User: The target is a bacterial carboxymuconolactone decarboxylase-like domain-containing protein: MPRIELITEKSQIPEERHAEYDEIVGVLGRVGGPFGILMYSPGLAEMVCKTGAHVRLKSELTMVERELAVLSVCREKDAAYEWSSHVDVARKAGMREEAIDAMRSRGDVAKLEPDERDVITYTRQLLRNNRVEQDVFDALVQRHDVRWLVELTATIGQYQYIAAINNAFGMEARPDGEQLPVP

The starting design is a 73-residue minibinder: DEAFRRKFKAYKLEVIQEKKGQIERLTAEYNDVVNSPANDKEDARFLKKKIKAEKIDIGFVKEAIKRGKSDAP

Here is the predicted structure of the unmutated complex.
């Protein structure tokens, strides 16, 4: 159970803040998930929503590429809510079960496809070491381009942000989603 | 209420158009690779895989329009 009451309905906030609520609904179709927490600061919620929409929908990342980063962040940060929301998205986008299994278990990625392996390795190095080795950086920049790698890195940052919000406020995994084992 | 549903749909249609533009750019790059005297079949395979992924992503956005909401924040 979350540590605070979630704000999911327009009636829960002052009328002068309904414009921010309406912007989020215009982008996402509803106020839900981490936005039920973020809505305590409506201006922040709107900015987070628009940044998230860009990295999810308007970046050069494919959905599989994005979800590789998102699920890797979720595992590294024990982000049970976002894991439960994103695994089915990843499967529908065509992500291989072997990649999902490797992220879930913090397992070895050496035998995954190069485009899976390199994104997961990049994400792990950034989160665990706060630095990415030159050969991993070069492989991704050469395969893609600088804009793509900036947007991948921003996606990793966005989902660290979302994980902090959900974890700090006790957002529970969706009961109809895949549960992430947390120590 | 209805105005917000139109805004949501318009945003998703814009996303679809941007992805179609990206598919066109990737297809041009794919054609350059396969028509070059080089034989970089790994680049061609990667580009083909990325084109396929973008087409799947368009389908996903179309489903979001039908539902009236995104799958995950």
């Amino acid at each position: 159970m979350p540590r605070i009451e979630l704000i999911t309905e327009k009636s829960q906030i002052p009328e002068e803040r309904h414009a921010e609520y309406d912007e989020i609904v215009g982008v996402l179709g509803r106020v839900g998930g981490p936005f039920g927490i973020l809505m305590y600061s409506p201006g922040l919620a709107e900015m987070v929503c628009k940044t998230g929409a860009h990295v999810r929908l308007k970046s050069e990342l494919t959905m599989v590429e994005r979800e590789l980063a998102v699920l890797s962040v979720c595992r590294e940060k024990d982000a049970a809510y976002e894991w439960s929301s994103h695994v089915d998205v990843a499967r529908k986008a065509g992500m291989r079960e072997e990649a999902i299994d490797a992220m879930r278990s913090r397992g070895d990625v050496a035998k995954l496809e190069p485009d899976e392996r390199d994104v997961i390795t990049y994400t792990r190095q950034l989160l665990r070491n706060n630095r990415v080795e030159q050969d991993v950086f070069d492989a991704l920049v050469q395969r893609h381009d600088v804009r793509w790698l900036v947007e991948l890195t921003a996606t990793i940052g966005q989902y660290q942000y979302i994980a902090a919000i959900n974890n700090a406020f006790g957002m529970e995994a969706r009961p109809d989603g895949e549960q992430l084992p947390v120590p | 209420d209805e105005a917000f549903r139109r805004k949501f749909k318009a945003y998703k249609l814009e996303v679809i158009q941007e992805k179609k533009g990206q598919i066109e750019r990737l297809t041009a790059e794919y054609n350059d690779v396969v028509n070059s005297p080089a034989n970089d079949k790994e680049d061609a395979r990667f580009l083909k895989k990325k084109i396929k992924a973008e087409k799947i992503d368009i389908g996903f956005v179309k489903e979001a329009i039908k539902r009236g909401k995104s799958d995950a924040p």

Where do they meet?

Advisor: All structures and binding outcomes here are computed predictions, not measurements. The binder's first helix lies against target residues Asp22 to Gly29, Leu57 and Lys58. Its second crosses the target's Thr62, Met63, Ala93 and Arg143, and its tail reaches the target's Phe35, His86 and Tyr159. Each mutant is built on the best design so far and compared with it.

User: Binder Asp43 forms a salt bridge with target Arg143, and binder Phe46 rests against Arg143 and His144. Which direction does binding move with aspartate 43 to lysine plus phenylalanine 46 to arginine?

Advisor: Predicted binding stays flat, so the starting design stands. Lys43 has no steady partner, while Arg46 still touches target Arg143. That salt bridge appears dispensable.

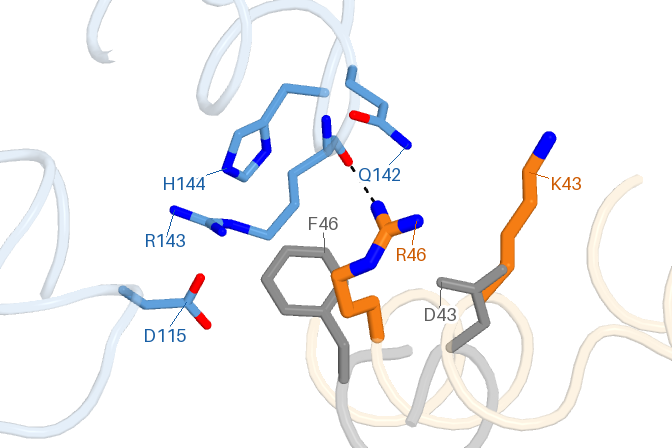
Aspartate 43 to lysine and phenylalanine 46 to arginine near target Arg143 and His144, with old side chains gray, new ones orange and target residues blue. In every panel, a dashed line is a polar contact in that particular model; a bond that most other predictions lack is treated as absent in the text.

User: Binder Phe8 covers target Gly26 to Gly29, and binder Asp57 touches target Met63 and hydrogen-bonds to its backbone. What happens with phenylalanine 8 to leucine plus aspartate 57 to isoleucine?

Advisor: Predicted binding deteriorates sharply, and no reliable bound arrangement emerges. Isoleucine's side chain cannot make that hydrogen bond, but this pair alone cannot assign blame.

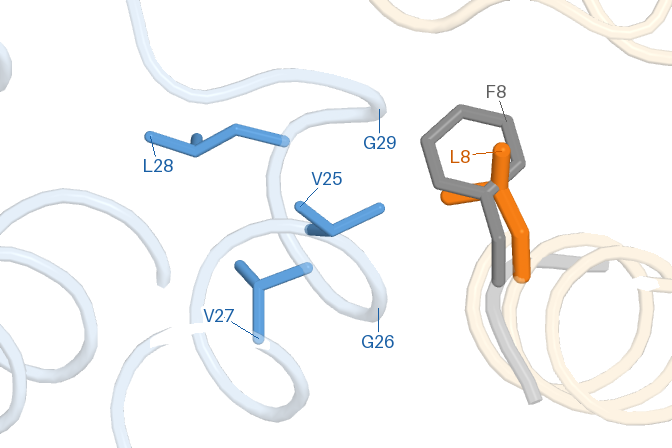
Phenylalanine 8 to leucine beside target Val25 to Gly29.

User: Binder Lys50 touches target Thr62 and pairs with target Glu65. Does lysine 50 to methionine, with aspartate 57 to glutamate, reduce affinity?

Advisor: Yes, modelled affinity decreases, and the binder's placement becomes uncertain. Methionine cannot form the salt bridge, and glutamate may be too long for aspartate's hydrogen bond.

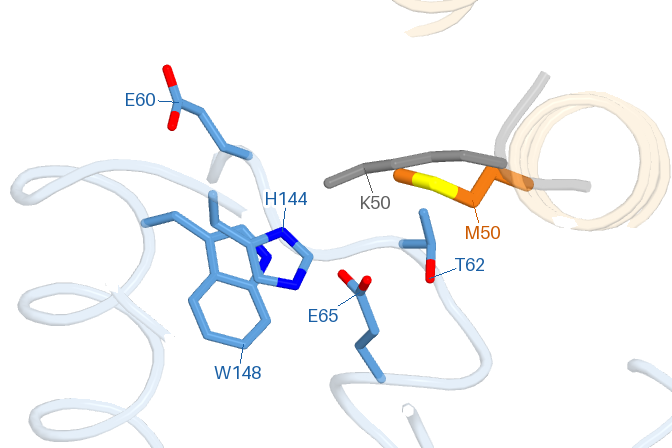
Lysine 50 to methionine near target Thr62 and Glu65.

User: What is your verdict on phenylalanine 8 to leucine alone, over target Gly26 to Gly29: help, hindrance or neither?

Advisor: Neither, in the prediction. Leu8 reaches only target Gly26 and Val27, which apparently suffices. This implicates the loss of binder Asp57 in the earlier sharp drop.

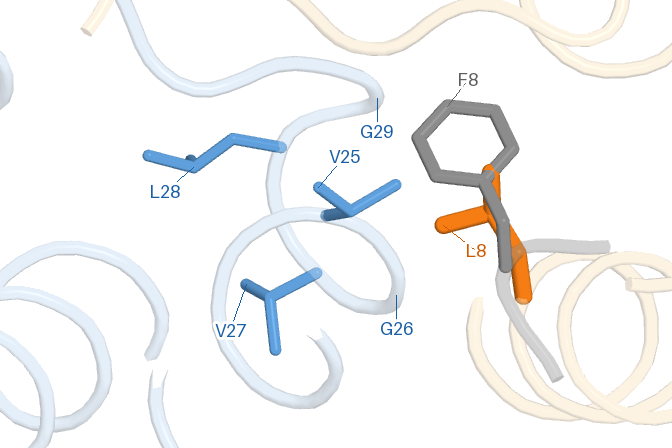
Phenylalanine 8 to leucine near target Gly26 and Val27.

User: Binder Lys12 grazes target Val27 and Leu57, while binder Val15 sits against target Leu57 and Lys58. What's the outcome of lysine 12 to isoleucine plus valine 15 to isoleucine?

Advisor: No meaningful shift is predicted. Ile12 makes no lasting contact and Ile15 keeps valine's partners, so the added hydrophobic surface seems to offer little.

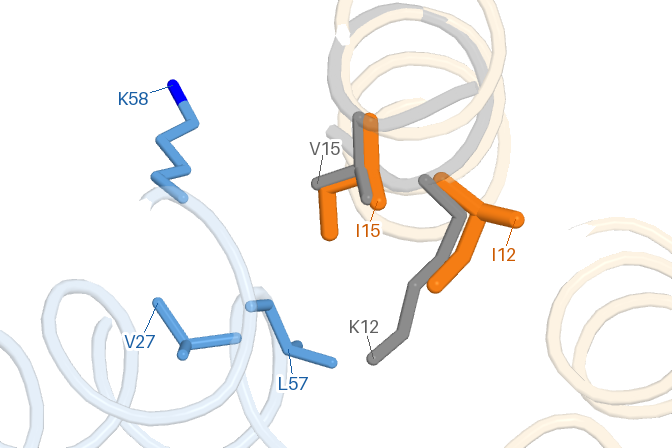
Lysine 12 to isoleucine and valine 15 to isoleucine near target Val27, Leu57 and Lys58.

User: Binder Glu18 lies against target Lys58 and forms a salt bridge with it. Is the glutamate 18 to isoleucine mutant worse than the best design so far?

Advisor: No, it's predicted to bind better, and the change is kept. Ile18 still touches target Lys58, and binder Tyr11 gains contact with target Val27. Lysine's long hydrocarbon stem may suit a nonpolar neighbor, while binder Glu14 still pairs with its charge.

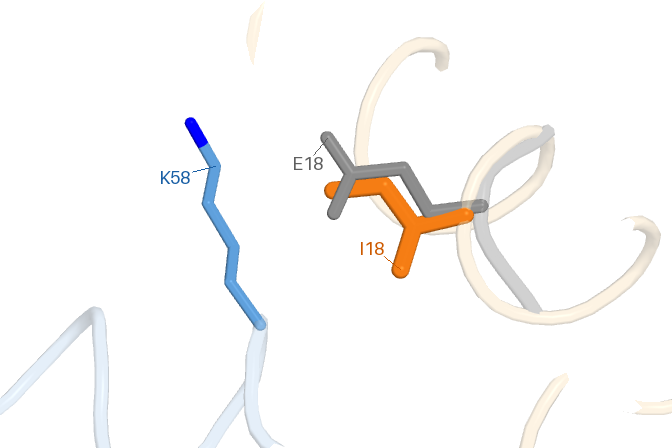
Glutamate 18 to isoleucine beside target Lys58.

User: Binder Pro73 touches target Phe35, and its backbone hydrogen-bonds to target His86 and Tyr159. Which way does binding move with proline 73 to histidine plus phenylalanine 46 to arginine, beside target Arg143 and His144?

Advisor: Downward, by prediction. His73 touches more residues, but its backbone bonds to target Arg56 in place of His86. Arg46 bonds to target Arg143's backbone but leaves His144, and binder Lys49 loses its bridge to target Asp115. Either change could be responsible.

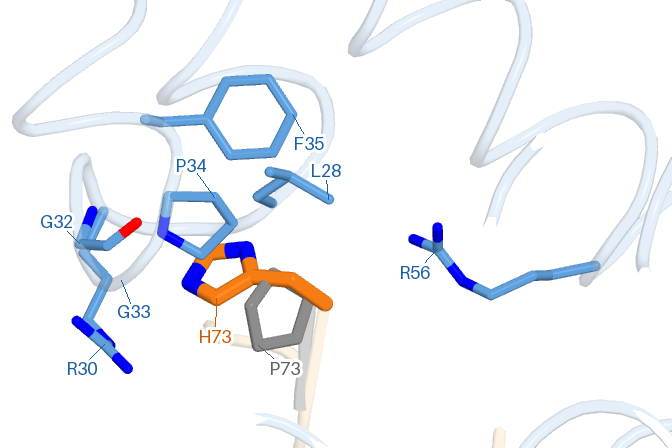
Proline 73 to histidine near target Gly32, Phe35 and Arg56.

User: Binder Phe60 leans on target Met63 and Lys92. What happens when the binder carries phenylalanine 60 to isoleucine?

Advisor: Predicted binding improves greatly, making this the best design so far. Ile60 keeps both partners and adds target Ala93, which binder Ile56 now touches too. The smaller, branched side chain may let the helix settle closer.

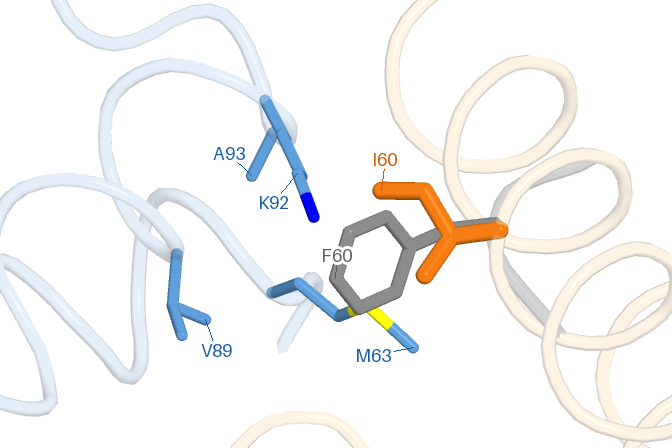
Phenylalanine 60 to isoleucine among target Met63, Lys92 and Ala93.

User: Does isoleucine 56 to methionine, at that contact with target Ala93, reduce affinity?

Advisor: No, computed affinity seems steady. Met56 touches the same alanine, so either hydrophobic side chain appears adequate. Isoleucine stays.

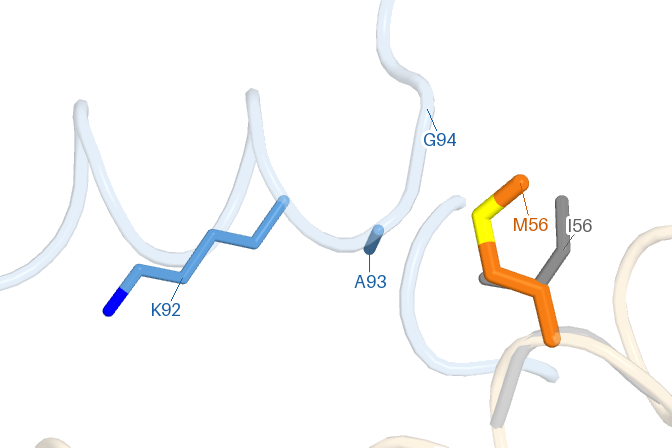
Isoleucine 56 to methionine beside target Ala93.

User: Binder Ile18 touches target Lys58, and binder Lys49 pairs with target Glu113 and Asp115. Is isoleucine 18 to valine plus lysine 49 to histidine a help, a hindrance or neither?

Advisor: A predicted hindrance. His49 loses both salt bridges, and although Val18 still touches target Lys58, binder Glu14 no longer nestles against it. Lost charge, a shorter side chain or both could explain this.

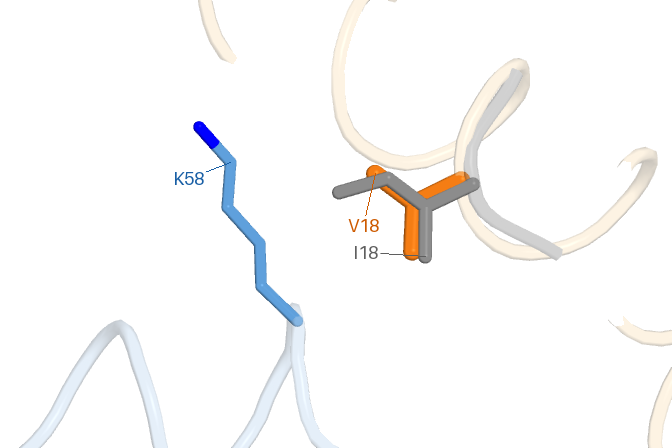
Isoleucine 18 to valine beside target Lys58.

User: Binder Phe4 touches target Val25, and binder Gln22 hydrogen-bonds to target Ser59's backbone. What's the outcome of phenylalanine 4 to leucine plus glutamine 22 to methionine?

Advisor: No real shift in expected binding. Leu4 touches target Asp22 and Val25, while Met22 trades the hydrogen bond for contact with target Glu60, apparently an even exchange overall.

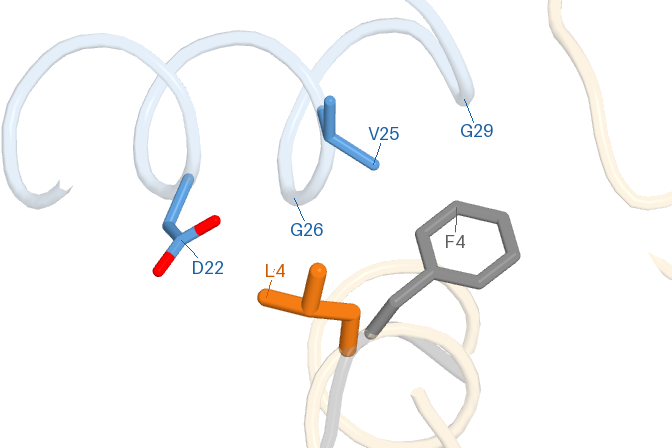
Phenylalanine 4 to leucine near target Asp22 and Val25.

User: Binder Val15 meets target Leu57 and Lys58, and binder Glu54 meets target Thr62. Is the mutant with valine 15 to arginine and glutamate 54 to aspartate worse than the best design so far?

Advisor: Yes, far worse in the prediction. Arg15 bonds to target Arg56's backbone but approaches the target's positive Arg66, and the shorter Asp54 scarcely reaches Thr62. Binder Phe8 and Tyr11 also lose contacts. Repulsion and looser packing may both contribute.

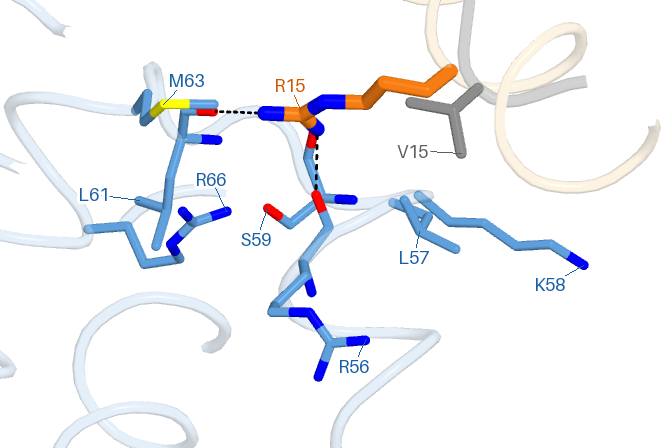
Valine 15 to arginine near target Arg56, Leu57 and Arg66.

User: Binder Lys12 brushes target Val27 and Leu57, and binder Ala64 has no steady partner. Which direction does binding move with lysine 12 to asparagine plus alanine 64 to phenylalanine?

Advisor: Upward, as modelled, and both changes carry forward. Phe64 reaches target Met63, Asn12 only grazes target Leu57, and binder Asp71 gains a bridge to target Arg56. Aromatic rings pack well against methionine, a plausible explanation, though neither change is tested alone.

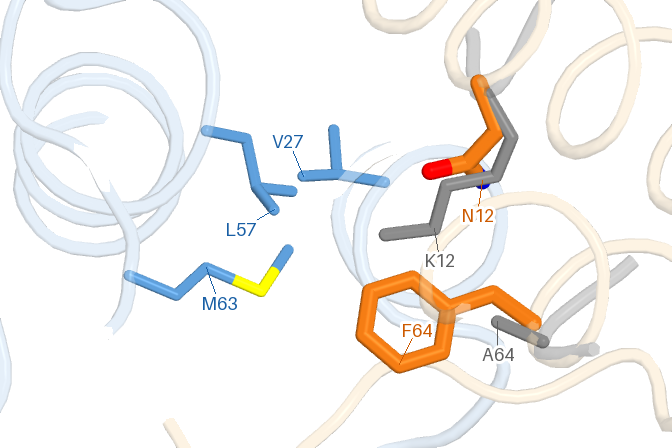
Lysine 12 to asparagine and alanine 64 to phenylalanine near target Val27, Leu57 and Met63.

User: Binder Gly68, in the loop after the second helix, just skims target Gly29. What happens with glycine 68 to leucine?

Advisor: Predicted binding deteriorates badly. Leu68 finds no steady partner, binder Phe64 leaves target Met63, and binder Ser70 loses its backbone bond to target Leu28. Glycine probably permits a turn that leucine resists.

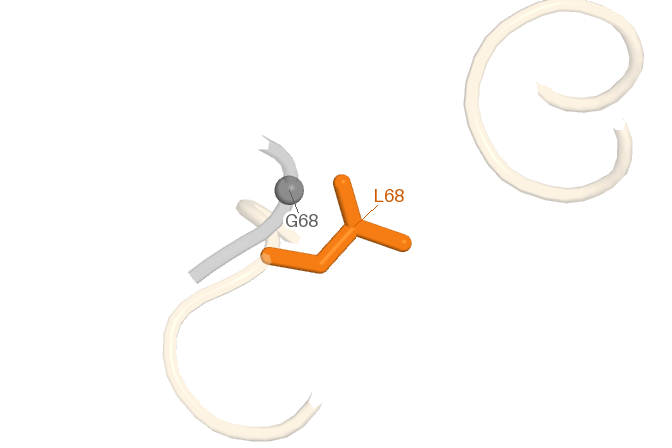
Glycine 68 to leucine, with no target residue close enough to draw.

User: Binder Glu14 touches target Lys58 and pairs with its charge. Does glutamate 14 to aspartate reduce affinity?

Advisor: No, predicted affinity holds steady. Asp14 keeps both interactions, suggesting that either acid can reach.

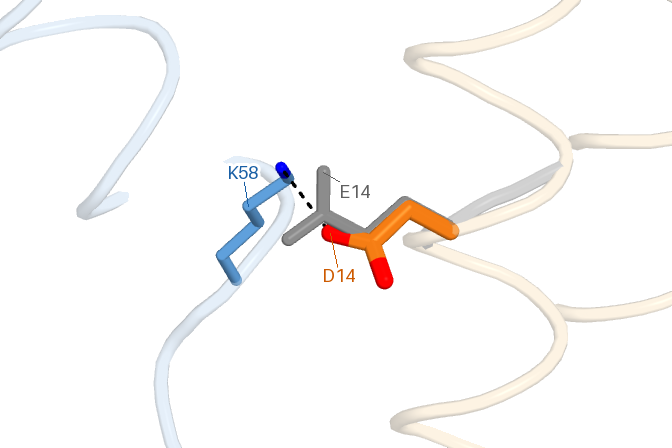
Glutamate 14 to aspartate beside target Lys58.

User: Binder Ser70 bonds backbone to backbone with target Leu28, and binder Pro73 rests on target Pro34 and Phe35. What is your verdict on serine 70 to isoleucine plus proline 73 to phenylalanine?

Advisor: Neither help nor hindrance is predicted. Ile70 keeps the backbone bond, and Phe73 spreads over more of the target's loop while staying bonded to target His86 and Tyr159. The contacts don't explain why the extra packing gains nothing.

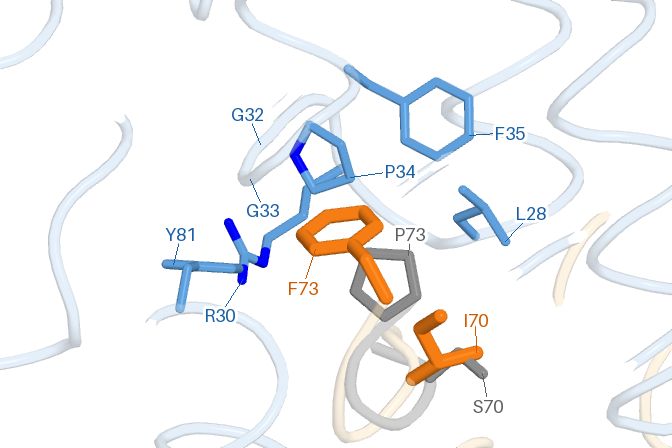
Serine 70 to isoleucine and proline 73 to phenylalanine near target Leu28, Pro34 and Phe35.

User: What's the outcome of serine 70 to glutamine, at that same contact with target Leu28?

Advisor: No meaningful shift in computed binding. Gln70 adds hydrogen bonds to target Val27 and Arg56, but binder Asp71 swaps its bridges to target Arg56 and Arg66 for one to Lys92. Gains and losses may cancel.

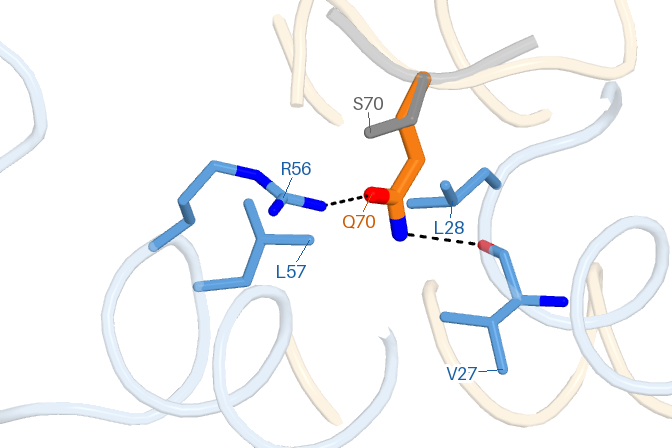
Serine 70 to glutamine near target Val27, Leu28 and Arg56.

User: Binder Phe4 now touches target Asp22. Is the phenylalanine 4 to tyrosine mutant worse than the best design so far?

Advisor: No, their predicted binding is comparable. Tyr4 adds contact with target Gly26, but this position seems tolerant, as leucine also suggests.

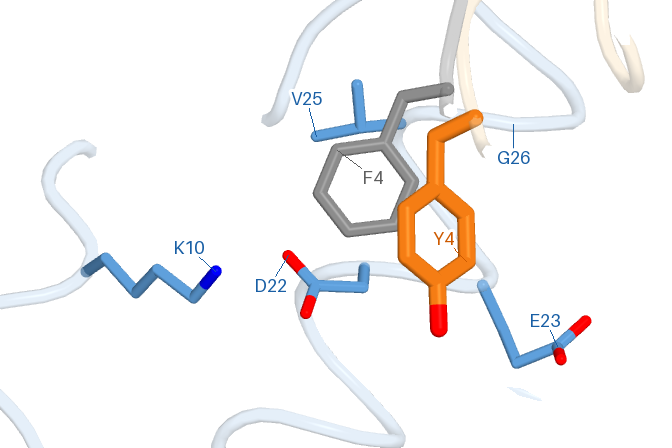
Phenylalanine 4 to tyrosine near target Asp22 and Gly26.

User: Which design comes out best overall?

Advisor: The one combining glutamate 18 to isoleucine, phenylalanine 60 to isoleucine, lysine 12 to asparagine and alanine 64 to phenylalanine. It is predicted to bind far better than the start: DEAFRRKFKAYNLEVIQIKKGQIERLTAEYNDVVNSPANDKEDARFLKKKIKAEKIDIGIVKEFIKRGKSDAP

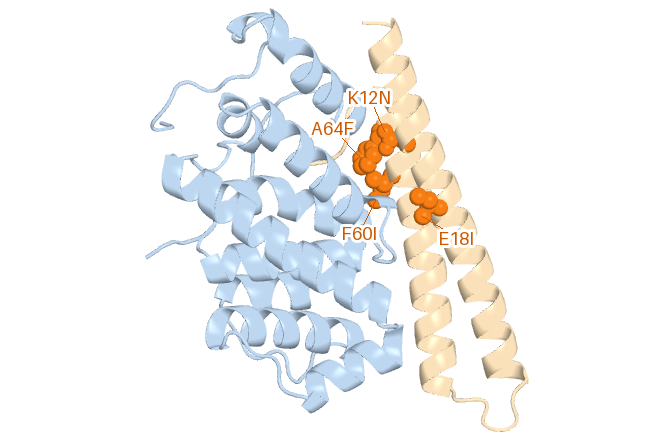
The whole final complex, with the target pale blue, the binder pale orange and side chains that differ from the start as orange spheres.

User: What does this target want from a binder?

Advisor: The predictions favor well-fitted hydrophobic side chains: isoleucine at binder position 18 against target Lys58, and especially at 60 against target Met63 and Ala93. Phenylalanine at 64, also against Met63, is favored together with asparagine at 12. They also favor keeping binder Asp57 for its bond to the target's backbone, and Gly68, probably to steer the tail. Paired changes suggest, less firmly, a small hydrophobic residue at 15, lysines at 49 and 50 facing the target's acids, and glutamate at 54.

Binder positions 4, 8, 14, 56 and 70 tolerate the substitutions tried. The predictions argue against replacing Asp57 or adding bulk at 68, and possibly against positive charge at 15, near target Arg66. Extra tail contacts alone bring no predicted gain.